The target is a KaiC-like domain-containing protein from Archaeoglobi.

Target sequence: MSFLLLLGQPGVGKCRLIESIVNNYENVVWITTTYTAEKIRKKLGDKIWVIDAFSWGPKIEIREKDYILTNPVNLNEISLAFSKVLDKIEGDYIVVLNSISGLAAYNPLQKVANLLRVLITKIEIDKAKAIFTLVSGAQDKQYEIGTMIFFPNIVELFERSVRVLKSSKREIEKGEYEVERAKEILIKLLEN

Starting minibinder sequence: SAFIEFLRRSTDPNTRVFYRNTVGPIAYLRAEAARNGISEEELQRKIRAFVRSLRVLHEEFMQ

Predicted structure:
């Protein structure tokens, strides 16, 4: 159960925290709903795979390791692109979905929940790791709660603290921690 | 709204993607309200909720 949900308001450092963690992985699949593929490449470099579910291009474009999708209400494009990317990956991988909130703005919870089930099932079968995010306040609370049920680990990031809301690891108890421990906590939650 | 007008006027290509992404959903909400007899007050509440979501996502984008 090596996947988690990371919540936080804009500007608390969610993306920087995730970047610092995924640097350790040979294969990274980054699904973006909040940045273009170009912007992600500037931040993370050439070695990752990018699925761009933000740009809404006129047709699906594939550029080496970038998959540019077209329709924010056709979530099947995401699962199909994910399958195609995984066909090209050898070995272990980590998936980042940044952010579920970019899907929630355009889709009812049931549609997003169906996509989450498909993605998580494949990740679990492959024994891979995942960090999915929610931007706090970008959707109503009922929507946030409805997505939380899919995750064995749930962490909320604040400016100066990190809160563990749910943990599958006995060594990581629910509660508040200093923000300096956020990376350590997430790494431990992602271990098998 | 002032946020939608800000998006429309931006010269930054990535910010303009946000404006493009407002047109369809707002048109959909208006059509749904007409079809289902949703009051103007309820329609405006839904539009404001959507715009608020986009404002938060744009703030996330600008990190």

Each variant's structure and change in binding are computed predictions, not measurements.

## Round 1: p.Glu60Asp

The binder substitution p.Glu60Asp is predicted to impair binding severely. Glu60, in helix 3, forms a salt bridge with target Lys14, makes a backbone hydrogen bond to Tyr35 and lies against Pro10, Thr34 and Val135. Aspartate keeps the charge but is one methylene shorter, and the variant cannot be placed reliably. Reach may matter in this background, and the starting design remains the parent sequence.

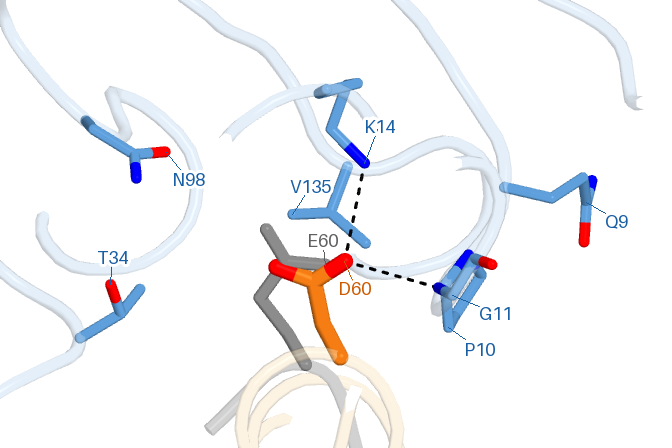
Binder p.Glu60Asp, with the old side chain gray, the new one orange and target residues, including Pro10, Lys14 and Val135, blue. In every panel, a dashed line is a polar contact in that particular model; the discussion ignores those that don't recur across predictions.

## Round 2: p.Gln63Ser

At the binder's C-terminus, p.Gln63Ser is predicted to be harmless but brings no gain, so it is not kept. Gln63 rests against target Pro10 and Gly11, whereas serine only grazes these and Tyr35. The terminal contact probably contributes little.

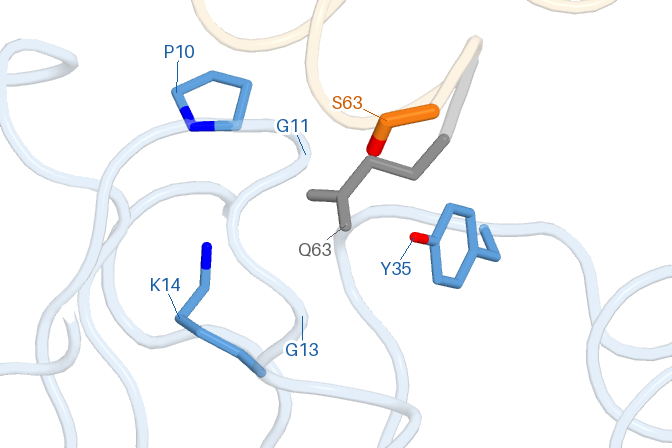
Binder p.Gln63Ser beside target Pro10, Gly11 and Tyr35.

## Round 3: p.Glu59Met

The p.Glu59Met variant ranks level with the parent sequence, which stays. Both side chains contact target Pro10 from helix 3, suggesting that the aliphatic stem they share is enough and the charge is dispensable.

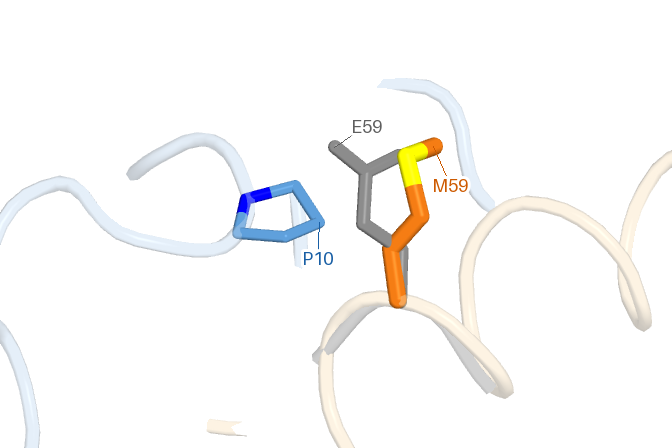
Binder p.Glu59Met next to target Pro10.

## Round 4: p.Phe50Met/p.Glu60Arg

Together, p.Phe50Met/p.Glu60Arg are expected to reduce affinity greatly and are dropped. In the parent sequence, Phe50 of helix 3 meets target Tyr106 and Glu60 pairs with target Lys14; the variant has no dependable binding mode. Arginine would plausibly repel the lysine, but its effect cannot be separated from the loss of the ring at position 50.

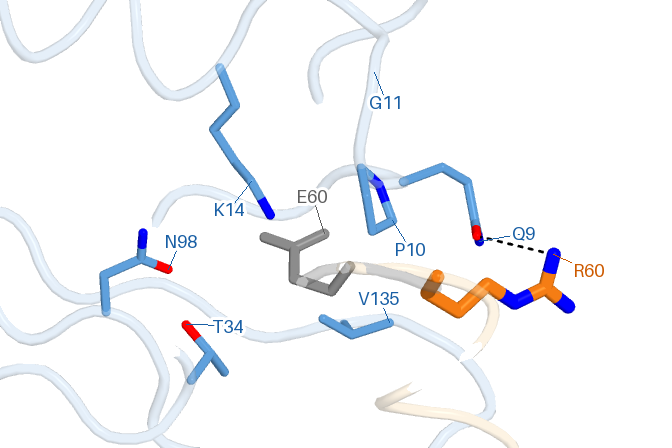
Binder p.Glu60Arg near target Pro10, Lys14 and Thr34.

## Round 5: p.Ser53Trp

The predicted effect of p.Ser53Trp is negative, and serine stays. From helix 3, Ser53 hydrogen-bonds to the backbone of target Ala138. Tryptophan removes the hydroxyl and may be too bulky for so close an approach, although the variant's placement is too uncertain to confirm this.

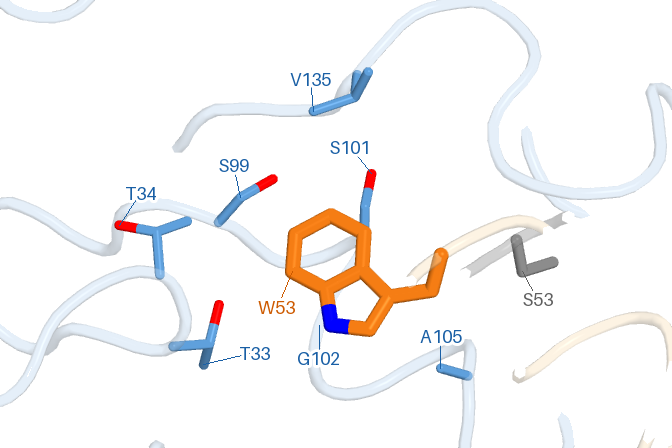
Binder p.Ser53Trp with target Ser101, Gly102 and Ala105.

## Round 6: p.Leu54Met

The substitution p.Leu54Met is predicted to improve binding. Leu54, in helix 3, has no consistent partner, whereas methionine reaches target Tyr106. Its longer, flexible, sulfur-containing chain probably fits the aromatic ring better. Binder Asn21 also gains a hydrogen bond to target Trp56 and a backbone hydrogen bond to Tyr106. Met54 enters the parent sequence.

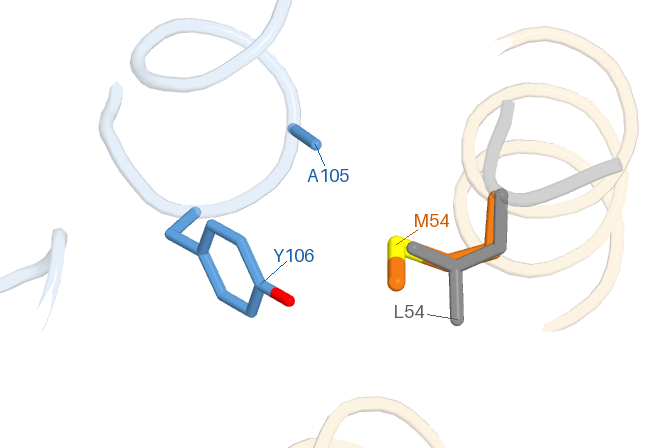
Binder p.Leu54Met beside target Ala105 and Tyr106.

## Round 7: p.Glu60Leu

With p.Glu60Leu, the design ranks far lower and is set aside. Leucine could in principle supply the nonpolar contact that Glu60 makes with target Pro10 and Val135, but it cannot form the salt bridge to Lys14. No trustworthy arrangement emerges, so the missing carboxylate is only the likely cause.

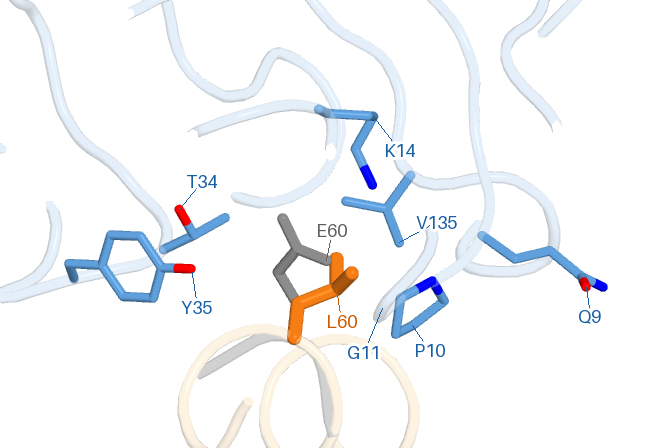
Binder p.Glu60Leu, superposed on the earlier design's pose, with target Pro10, Lys14 and Val135.

## Round 8: p.Phe50Ile/p.Phe61Ala

The pair p.Phe50Ile/p.Phe61Ala is expected to enhance affinity, and both are carried forward. In helix 3, Phe50 lies against target Ala105 and Tyr106, while isoleucine only brushes Ala105. Phe61 contacts target Tyr35 and Phe54, with a backbone hydrogen bond to Lys39; alanine keeps the Tyr35 contact and directs its backbone bond there instead.

Binder Asn14 now meets target Tyr35 and hydrogen-bonds to the backbones of Thr34 and Thr36. In exchange, binder Leu57 loses target Gly102, and binder Glu60 loses target Thr34 and Tyr35. Removing bulk may let helix 2 settle closer, though neither substitution can be credited alone.

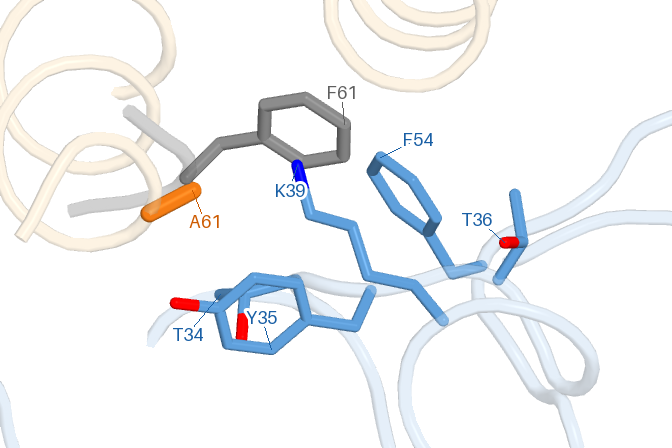
Binder p.Phe61Ala among target Tyr35, Lys39 and Phe54.

## Round 9: p.Glu60Asp

In the current parent sequence, p.Glu60Asp leaves predicted binding about the same and is not adopted. Aspartate preserves the salt bridge to target Lys14 and the contacts with Pro10 and Val135, adding a hydrogen bond to the Gly11 backbone. Binder Gln63 loses target Pro10. The contrast with round 1 suggests that the intervening substitutions let the interface accommodate a shorter acid.

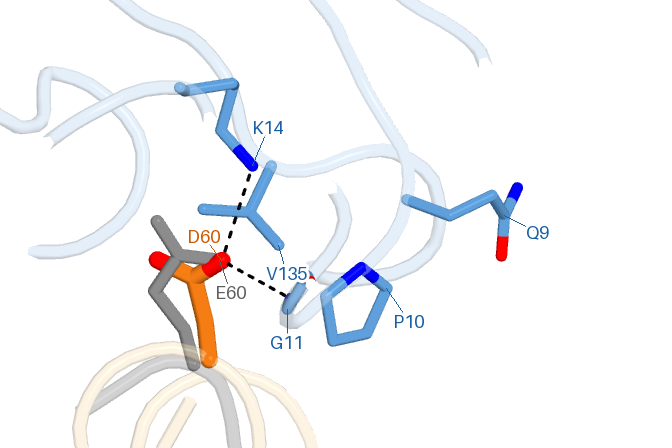
Binder p.Glu60Asp with target Pro10, Gly11, Lys14 and Val135.

## Round 10: p.Asn14Phe

In helix 2, p.Asn14Phe is predicted to be harmful, so asparagine is retained. Phenylalanine still contacts target Tyr35, Lys39 and Phe54, but cannot reproduce the amide's hydrogen bonds to the Thr34 and Thr36 backbones. That loss appears to outweigh a new salt bridge between binder Arg52 and target Asp140.

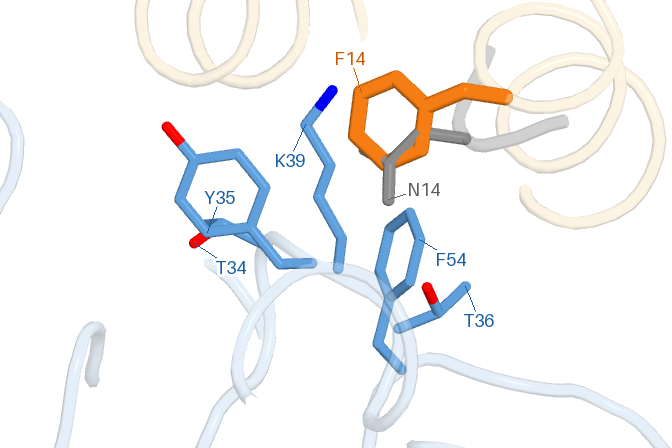
Binder p.Asn14Phe near target Thr34, Tyr35, Thr36 and Phe54.

## Round 11: p.Pro25Phe

The p.Pro25Phe variant ranks higher and becomes the parent sequence. Pro25 touches target Trp56 and Tyr106, while phenylalanine engages only Tyr106. An aromatic partner may suit that tyrosine, and replacing proline may also relax helix 2.

Elsewhere, binder Arg20 trades contact with target Trp56 for a hydrogen bond to the Ser55 backbone, and binder Ile50 and Leu57 settle against target Ala105 and Gly102, respectively. Binder Asn21 loses its backbone bond to target Tyr106, and binder Gln63 leaves target Pro10.

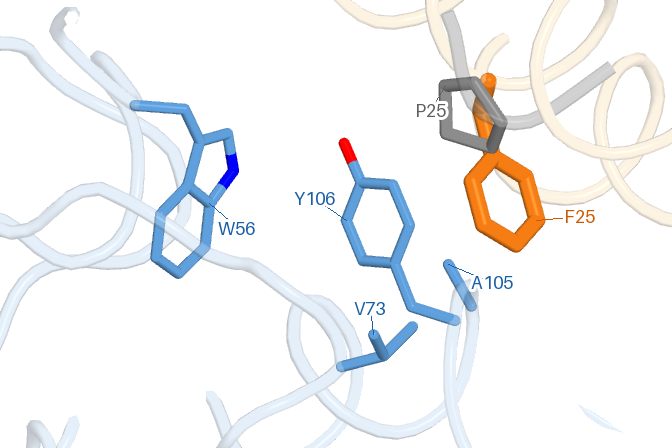
Binder p.Pro25Phe with target Trp56, Val73 and Tyr106.

## Round 12: p.Phe18Val/p.Arg20Glu

For p.Phe18Val/p.Arg20Glu, both in helix 2, the predicted effect is negative, and neither is kept. Phe18 spans target Thr34 and Phe54, but valine reaches only Phe54. Glu20 gives up arginine's bond to the target Ser55 backbone and finds no lasting replacement. Binder Leu57 also loses target Thr34, amid other shifts near the binder's C-terminus. Either substitution, or both, could be responsible.

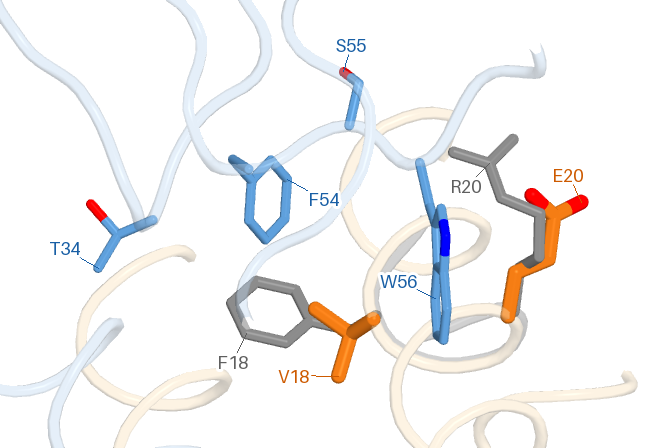
Binder p.Phe18Val/p.Arg20Glu beside target Thr34, Phe54, Ser55 and Trp56.

## Round 13: p.Leu57Ala

The substitution p.Leu57Ala is expected to reduce affinity sharply and is discarded. From helix 3, Leu57 nestles among target Thr34, Ser101, Gly102, Val135 and Ala138; alanine scarcely reaches Thr34. Binder Ser53 loses its bond to target Ala138, and binder Val56 parts from target Pro10 and Gly137, although binder Phe25 gains target Val73. Leucine apparently fills a hollow and steadies its neighbors.

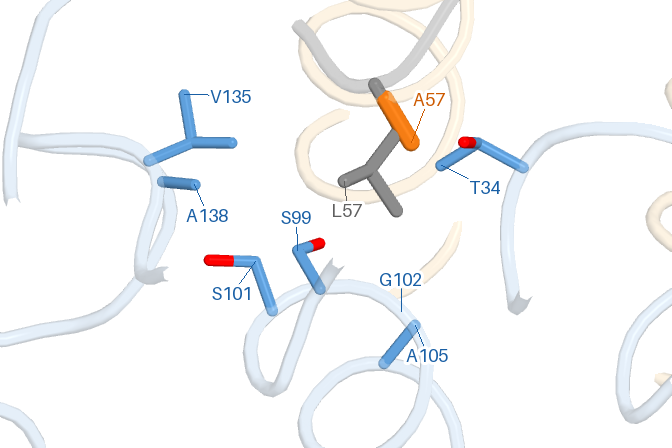
Binder p.Leu57Ala among target Thr34, Ser101, Val135 and Ala138.

## Round 14: p.Phe25Trp

The predicted effect of p.Phe25Trp is neutral, and phenylalanine stays. The larger ring keeps target Tyr106 and extends to Val73, but binder Arg20 loses its bond to target Ser55 and binder Leu57 its contact with target Gly102. The gain and losses may cancel.

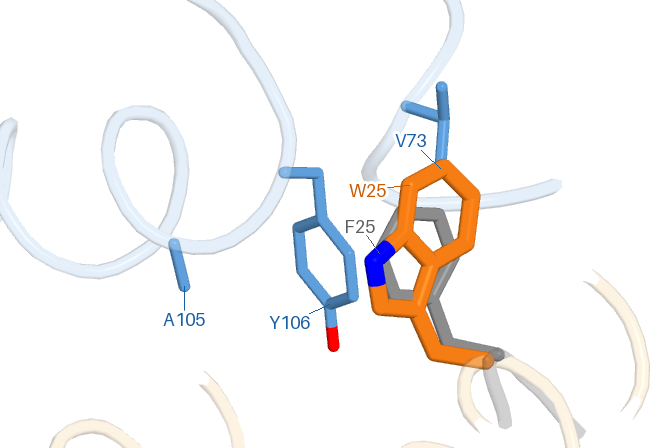
Binder p.Phe25Trp next to target Val73, Ala105 and Tyr106.

## Round 15: p.Asn14Glu/p.Glu60Asp

Combining p.Asn14Glu/p.Glu60Asp is predicted to be harmless, without displacing the parent sequence. Glu14 lacks asparagine's contacts with target Thr34, Tyr35 and Phe54, but hydrogen-bonds to both the backbone and side chain of Thr36 and stays against Lys39. Asp60 retains target Lys14, Pro10 and Val135, while binder Leu57 loses target Gly102. Both substituted positions seem to keep their main polar role.

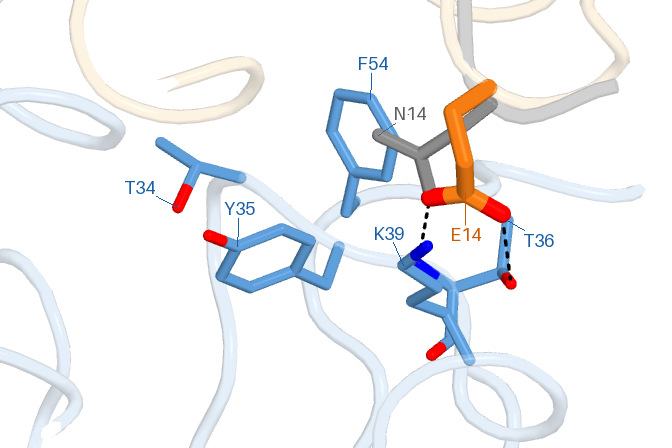
Binder p.Asn14Glu near target Thr34, Thr36 and Lys39.

## Round 16: p.Leu57Asp

The p.Leu57Asp variant ranks far lower, and leucine is retained. Aspartate holds none of leucine's contacts around target Ser101, Val135 and Ala138. The binder shifts, its Glu60 leaving target Pro10 and its Gln63 leaving target Gly11. Like alanine, aspartate probably fails to fill the hollow, and burying its charge would add a further cost.

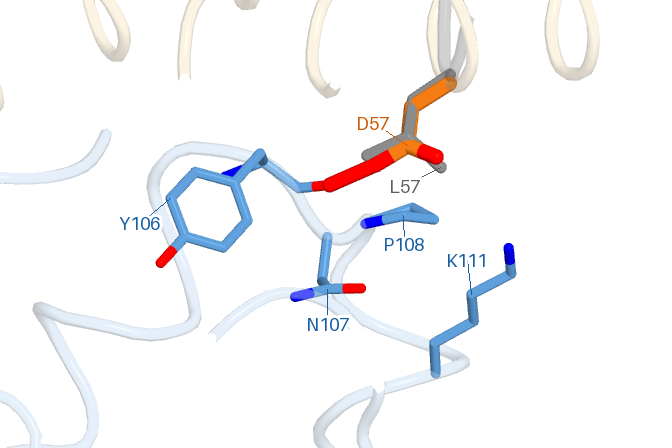
Binder p.Leu57Asp, with the old binder superposed on the new pose, near target Tyr106, Asn107, Pro108 and Lys111.

## The resulting design

The best design is that of round 11. It carries p.Pro25Phe/p.Phe50Ile/p.Leu54Met/p.Phe61Ala, ranks far higher than the start and has a confidently predicted interface.

Final sequence: SAFIEFLRRSTDPNTRVFYRNTVGFIAYLRAEAARNGISEEELQRKIRAIVRSMRVLHEEAMQ

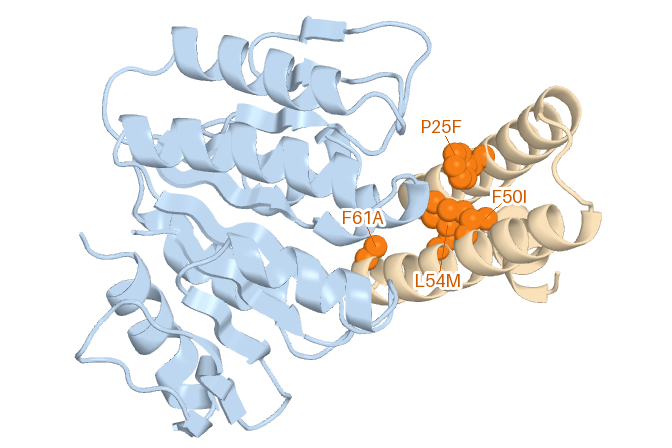
The whole final complex, target pale blue and binder pale orange, with side chains that differ from the start as orange spheres.

## What the target favors

The predictions favor an interface carried by binder helices 2 and 3. Helix 3 does best with a sizable nonpolar side chain, leucine, at 57 and an acid at 60 facing target Lys14. Glutamate is the safer acid, since aspartate is tolerated only in the later backgrounds. A small serine suits 53, methionine at 54 reaches target Tyr106, and Ile50 with Ala61 is preferred to two phenylalanines.

On helix 2, the predictions favor a hydrogen-bonding side chain at 14 for the target backbone around Thr36, an aromatic ring at 25 against target Tyr106, and keeping Phe18 and Arg20 together. Binder positions 59 and 63 appear permissive. The changes to avoid are shrinking or charging 57, removing the acid at 60, and placing a bulky ring at 14 or 53.